The surface this nanobody covers on HxsD, a His-Xaa-Ser system protein from Klebsiella, consists mainly of a strand and a neighbouring helix. The strand offers backbone groups for hydrogen bonding, while the helix presents aromatic, aliphatic and acidic side chains.

Target sequence: MKKTEEFDRWERAVVFPFIRQRFEYASSACLIYHMIEQYEDIYTYLIDGEEIIKIEISRVDGGITIDNVKSVLEYMKETKKRNFQEYLKELLELSNRDDCQL

Starting nanobody: QVQLQESGGGLVQPGGSLRLSCAASGFTGYIVTMSWVRQAPGEGREWVSSIDAFTDSTYYDDSVKGRFTIARDNVKNTLYLLMDSLKSDDTAVYYCTTFISDPRRGIFSEVWGQGTQVTVSS

The two are predicted to dock like this:
Amino acid sequence: MKKTEEFDRWERAVVFPFIRQRFEYASSACLIYHMIEQYEDIYTYLIDGEEIIKIEISRVDGGITIDNVKSVLEYMKETKKRNFQEYLKELLELSNRDDCQL
Amino acid sequence: QVQLQESGGGLVQPGGSLRLSCAASGFTGYIVTMSWVRQAPGEGREWVSSIDAFTDSTYYDDSVKGRFTIARDNVKNTLYLLMDSLKSDDTAVYYCTTFISDPRRGIFSEVWGQGTQVTVSS
């Protein structure tokens, strides 16, 4: 509970403004993946159910970059793992997520 | 309610080995990624290693590469960190963390364990 609310506040204060700046007309950005790496956190978002982006946030200087912009179809073709493809399909079918509205 | 329980820490001499375990319980949906993060007294959290639960791709901090091995058991939902050639600089509390996603329940959260102490001392 505390972590989910704290993360949601951080996301709306830090990440969503950056997404809105890059994707001016987007209405949703749903978090689908988070990986912790050496000097950064990598967050993968589904934008309007159509595009996949990676947001890389540096733990060294706080810098935020958007990388690897791809359509959902391109992203699904790049993975050969069936359970991940099933995960993505489930996310796409559940379009009414309140926690990712911009 | 999702819980992570670390175990396997302890006191070991330099050059020694330890195996950490992290058991995940009480969740629904998907474990997406799993990581080890450590924190020495008075310092910030330092990433150690990650594994992508869908692809089994593994990633390591440069300071542990070649000495530590991350692995998981999908059936038991358990994450491991095999630590070899331990140094005094490896002394820290080691935390297990996961990103869990259950789209049908609207659950998307990062979960942290309580940590297990590793002390490397002669």

Every structure and binding outcome here comes from computation, and none is measured. Numbering runs sequentially along each chain, without an antibody scheme.

At the outset, the binder's T33 and S50 hydrogen-bond to the strand backbone at the target's H34 and I36. The binder's Y30, F54, S101 and P103 gather around Y87 on the target helix. Each round changes the reference, meaning the best design so far, and is judged against it.

What happens when S35K in CDR1 joins G106R and F108W in CDR3?

Prediction: The combination is expected to help and becomes the reference. The binder's S35 only grazes the target's I36, whereas the longer lysine lies against both H34 and I36. Where glycine had no stable partner, arginine bonds to the backbone of the target's L94 and forms a salt bridge with its D99. The ring at binder position 108 leaves the target's L91 and R97 for C100. This round alone cannot apportion the credit.

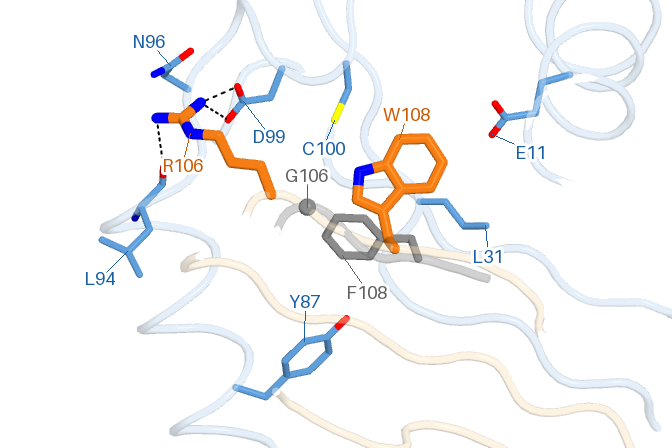
F108W and G106R near the target's L31, L94, D99 and C100, with old side chains gray, new ones orange and target residues blue. Only one of the repeated predictions is pictured each time, with dashes for its possible hydrogen bonds; some don't hold up in repeat predictions, and the text doesn't count them.

How does T33N in CDR1 fare?

Prediction: It is expected to hurt, so threonine stays. Asparagine keeps the hydrogen bond to the backbone of the target's H34 but gives up packing against Y33, H34 and M35. Threonine's branched, partly nonpolar shape probably suits the strand better in this setting.

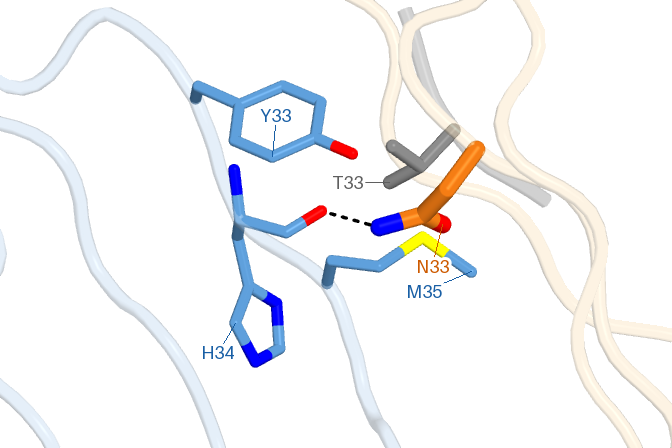
T33N beside the target's Y33, H34 and M35.

What does S50R do in CDR2?

Prediction: This change is expected to hurt badly and is dropped. The small serine sits against the target's M35 and bonds to the I36 backbone. With arginine, the binder cannot be placed reliably, so no new contacts can be read. Crowding against the strand is a plausible cause.

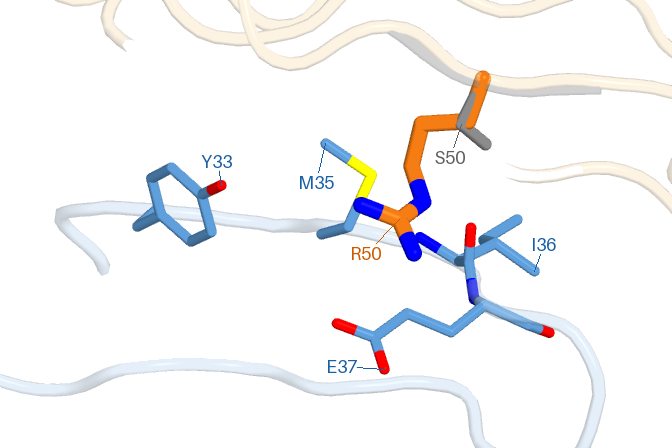
S50R laid onto the reference's pose, by the target's Y33, M35, I36 and E37.

Suppose each CDR takes a change, with Y30H, S50I and S109I?

Prediction: Together they are expected to hurt greatly, and the reference stands. The binder's Y30 rests on the target's Y87 and hydrogen-bonds to its E90, while the binder's S109 merely brushes the target's T4. The variant has no trustworthy placement. Isoleucine lacks the hydroxyl that serine offers the strand at position 50, but any of the changes could be responsible.

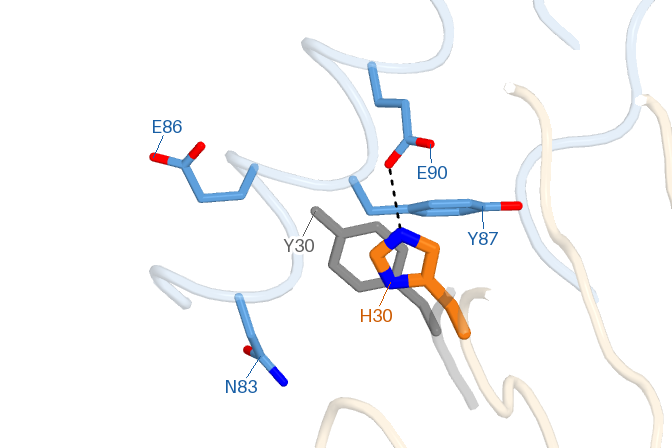
Y30H near the target's N83, E86, Y87 and E90.

What about Y30L and V32I in CDR1, with D52Y in CDR2?

Prediction: The set is expected to hurt severely and is discarded. In the reference, the binder's V32 touches the target's Y33 and Y87, and the binder's D52 hydrogen-bonds to that same Y33. No dependable complex emerges for the variant. Added bulk around these tyrosines may be a problem, as may leucine's inability to replace the side-chain bond to the target's E90.

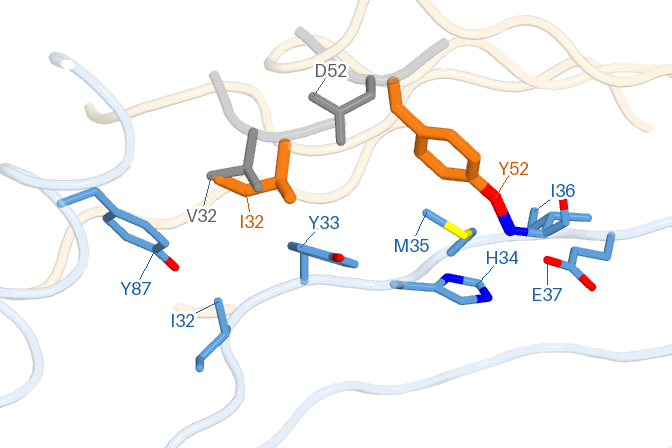
V32I and D52Y with the target's Y33, M35 and Y87.

Where does T33L in CDR1 lead when combined with R106N and W108L in CDR3?

Prediction: These changes are expected to hurt heavily, and none is kept. They replace the threonine lying along the strand, the arginine paired with the target's D99 and the tryptophan against its C100. Shape, charge and aromatic surface all change at once, and the variant's position is too uncertain to separate their effects.

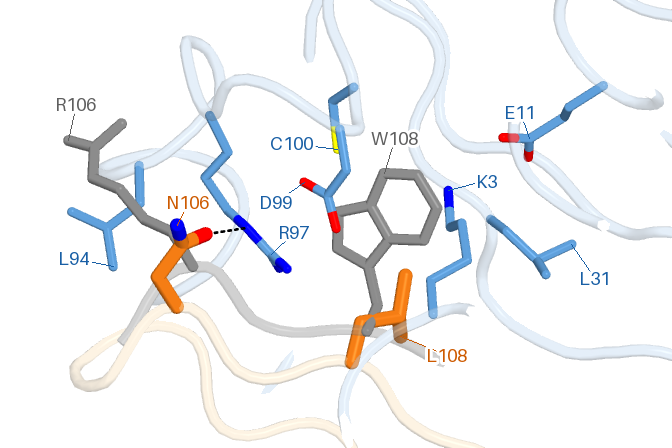
W108L and R106N near the target's L31, L94, D99 and C100.

And T33H with S50R, plus R104K in CDR3?

Prediction: This round is also expected to hurt badly, leaving the reference unchanged. Lysine retains the charge with which the binder's R104 pairs with the target's E90, though without a reliable structure the fate of that bridge is unknown. The other changes enlarge small residues facing the strand, and S50R is predicted to be very damaging by itself.

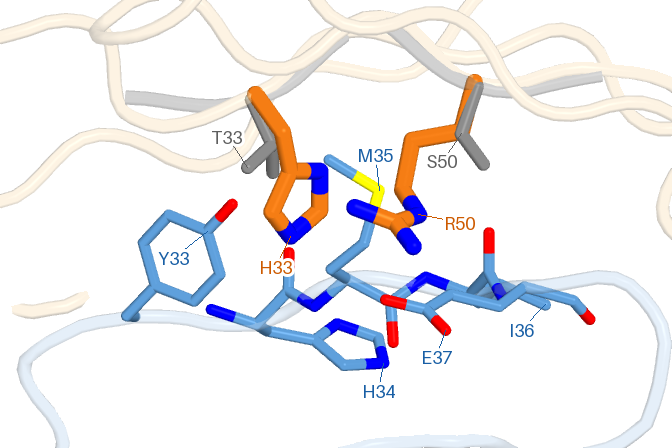
T33H and S50R laid onto the reference's pose, along the target's Y33 through E37.

What follows from D52E in CDR2?

Prediction: Conservative as it looks, it is expected to hurt greatly, so aspartate remains. The binder's D52 bonds to the target's Y33 and nestles against both that ring and M35. Glutamate has the same charge and just one more methylene, yet yields no convincing arrangement. The inference is that reach and geometry matter here beyond charge.

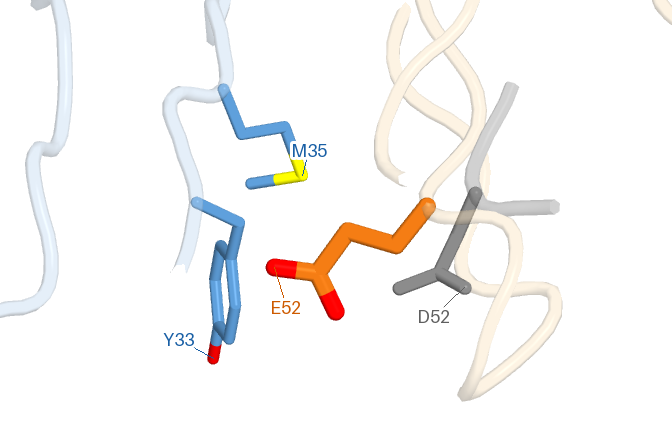
D52E beside the target's Y33 and M35.

How do K35S in CDR1, A53L in CDR2 and E110L in CDR3 add up?

Prediction: On balance they are expected to hurt and are set aside. Serine keeps contact with the target's I36 but loses H34. Leucine at binder position 110 still touches the target's H34 but cannot supply glutamate's hydrogen bond. Binder position 53, previously unengaged, gains a backbone hydrogen bond with the target's K81. Elsewhere, the binder's D56 gains a salt bridge to that lysine, while its D61 loses one to the target's R59. The losses apparently outweigh the gains.

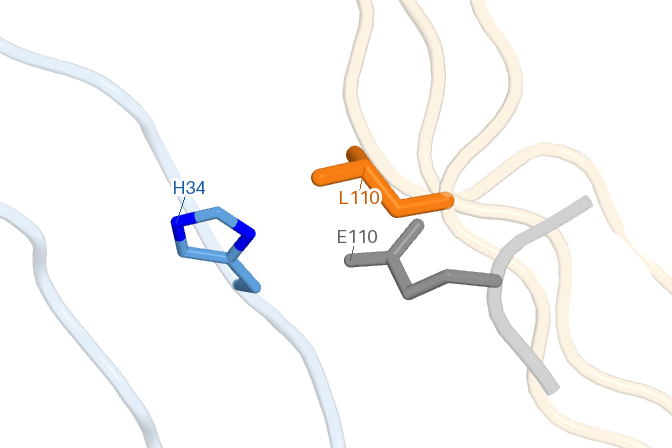
E110L beside the target's H34.

What comes of adding a hydroxyl in CDR3 with F99Y?

Prediction: The change is expected to hurt sharply and is not retained. Phenylalanine lies across the target's L31, I32 and Y33. Tyrosine keeps L31 but trades the others for the target's F7, and the binder's T33 also loses packing on the strand. Accommodating a longer, polar-tipped ring may pull this region out of position.

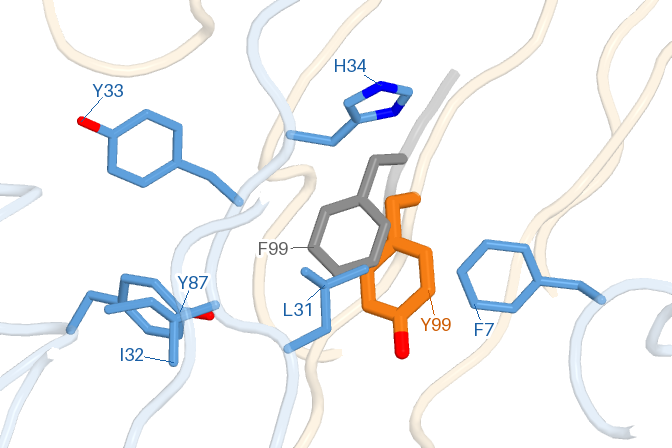
F99Y among the target's F7, L31, I32, Y33 and H34.

What is the effect of Y30R in CDR1 with D52I and F54P in CDR2?

Prediction: They are expected to hurt severely, and the reference holds. The binder's F54 covers the target's N83, F84 and Y87, while the binder's Y30 and D52 bond to the target's E90 and Y33. Proline removes an aromatic face and constrains the loop, and isoleucine has no polar group to offer. The variant settles into no credible pose, so the blame remains shared.

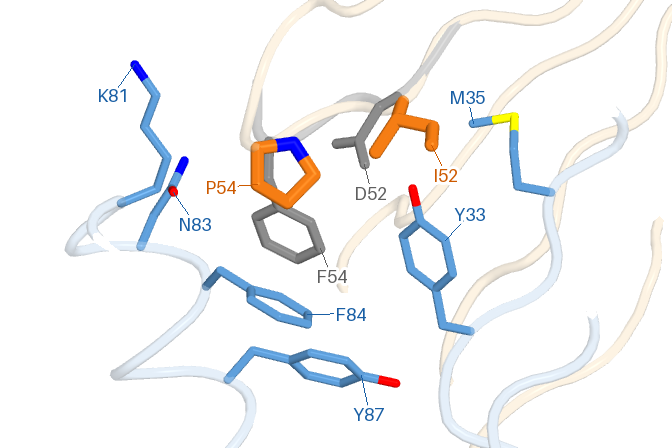
D52I and F54P laid onto the reference's pose, near the target's Y33, N83, F84 and Y87.

What if W108F restores the starting residue in CDR3?

Prediction: The reversal is expected to hurt greatly, so tryptophan stays. The smaller ring contacts the target's L91 instead of C100. Meanwhile, the binder's T33 stops packing against the target's H34, and the binder's F99 loses the target's Y33. This isolates a predicted benefit of tryptophan, perhaps through supporting the fit along the strand.

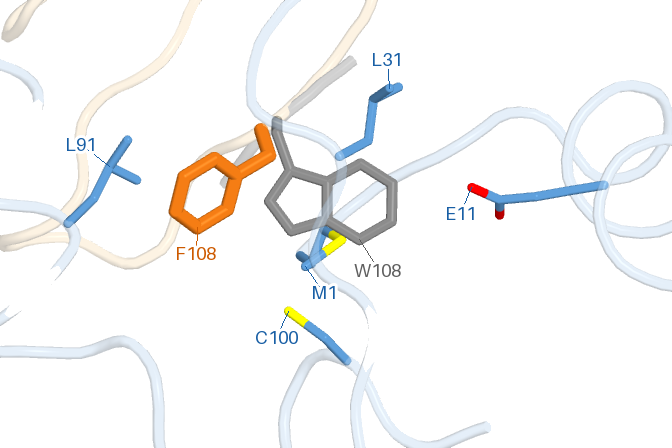
W108F near the target's L31, L91 and C100.

How does the binder respond to R106I in CDR3?

Prediction: Isoleucine is expected to help, and this design becomes the reference. The salt bridge to the target's D99 and the bond to its L94 backbone disappear, and isoleucine only skims its K2. However, the binder's W108 moves from the target's C100 onto F7 and L31. That hydrophobic seat for the large ring may more than repay the lost polar contacts.

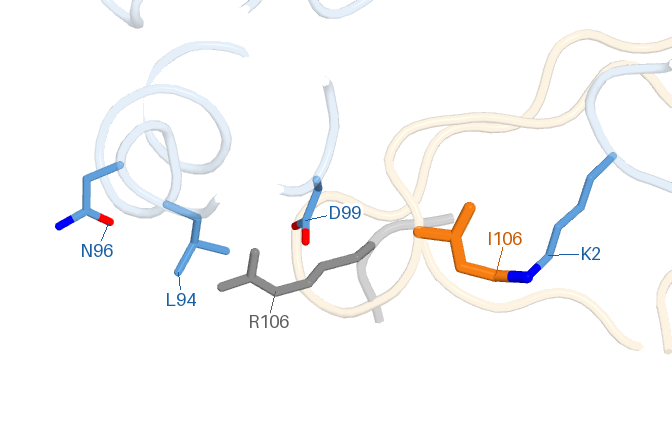
R106I near the target's K2, L94, N96 and D99.

What happens with T33N in CDR1 alongside R105S and I106R in CDR3?

Prediction: The combination is expected to hurt and is dropped. Asparagine holds the target's H34 backbone and M35 but loses its Y33, and serine gives up a faint contact with its D99. Arginine at binder position 106 now lies against the target's R97, where like charges probably repel. The binder's F99 also slips off the target's I32 and Y33.

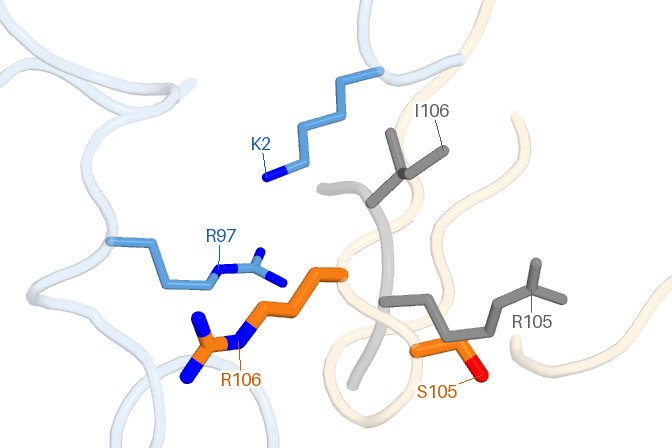
I106R and R105S near the target's K2 and R97.

And T33N alone on the present reference?

Prediction: It is expected to hurt badly, so threonine remains. The backbone bond survives, but packing on the target's Y33 goes. The binder's F99 loses the target's I32, and the binder's E110 and D61 lose their polar links to the target's H34 and R59. The disturbance seems to spread along the strand.

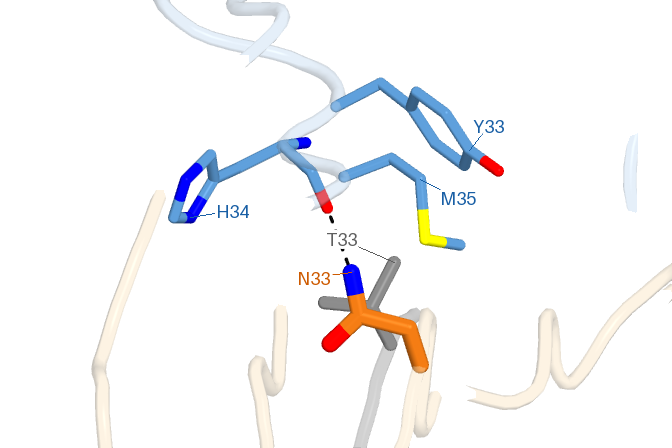
T33N beside the target's Y33, H34 and M35.

Where do T33N, F99S and I106R lead together?

Prediction: This set is expected to help and becomes the reference. Serine leaves the target's L31, I32 and Y33, keeping only a light touch on H34. Asparagine retains its backbone bond and shifts onto the target's I36, where the binder's S50 and Y59 now pack too. Arginine pairs with the target's D99, rests on its N96 and bonds backbone to backbone with its K2. Removing the phenyl ring may let the binder settle in a way that suits asparagine, although no variant tests F99S alone.

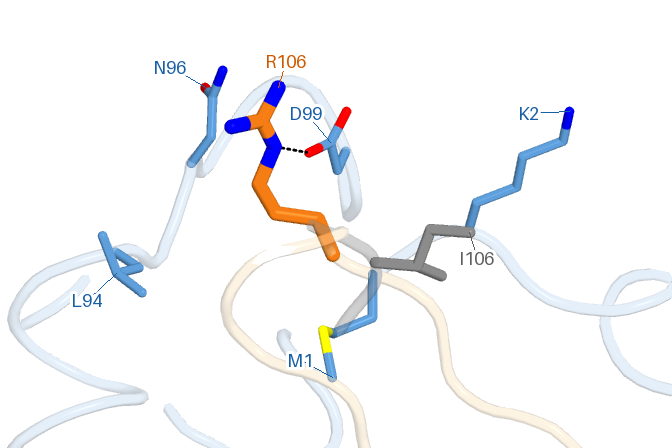
I106R near the target's K2, L94, N96 and D99.

What about Y30H, F54M and I107P, one in each CDR?

Prediction: They are expected to hurt greatly, and none is kept. The binder's Y30 and F54 both lean on the target's Y87, while the binder's I107 just reaches the target's M1 and K2. The variant cannot be positioned with confidence. Altered aromatic packing or a stiffened CDR3 could explain the result.

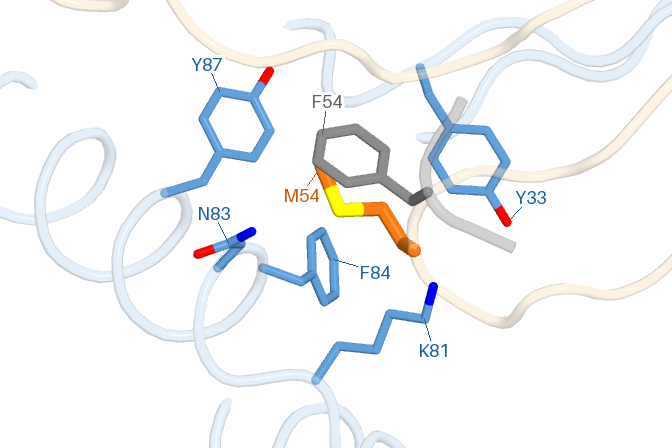
F54M among the target's Y33, N83, F84 and Y87.

The best design overall carries T33N, S35K, F99S, G106R and F108W relative to the start. Together these changes are expected to help greatly, and the interface is modelled with confidence.

Final nanobody: QVQLQESGGGLVQPGGSLRLSCAASGFTGYIVNMKWVRQAPGEGREWVSSIDAFTDSTYYDDSVKGRFTIARDNVKNTLYLLMDSLKSDDTAVYYCTTSISDPRRRIWSEVWGQGTQVTVSS

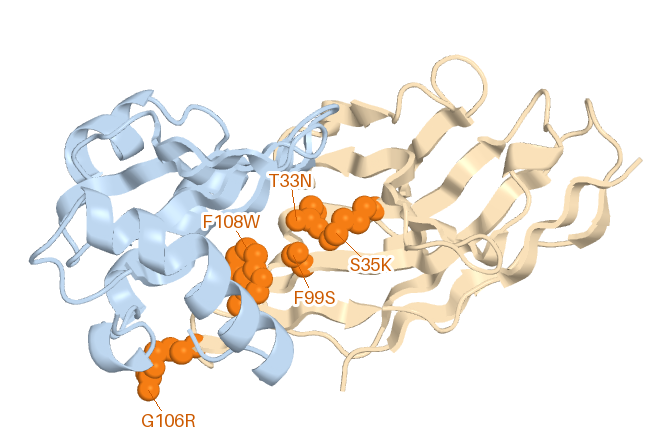
The whole final complex, with the target pale blue, the binder pale orange and side chains that differ from the start as orange spheres.

What does this target want from a binder? Along the strand, the predictions favor compact hydrogen-bonding residues: threonine or asparagine at binder position 33, serine at 50 and aspartate at 52. On the helix, they favor keeping the binder's aromatic Y30 and F54, together with S101 and P103, around the target's Y87, with the binder's R104 paired to the target's E90. Binder position 108 prefers the broad ring of tryptophan, which ends up across the target's L31 through H34.

The predictions argue against longer side chains at binder positions 50 and 52, tyrosine at 99 and a smaller ring at 108. Other choices depend on their company. Asparagine at 33 is favored only in the design with serine at 99, and arginine at 106 appears better placed near the target's D99 than its R97, so these positions are best judged together.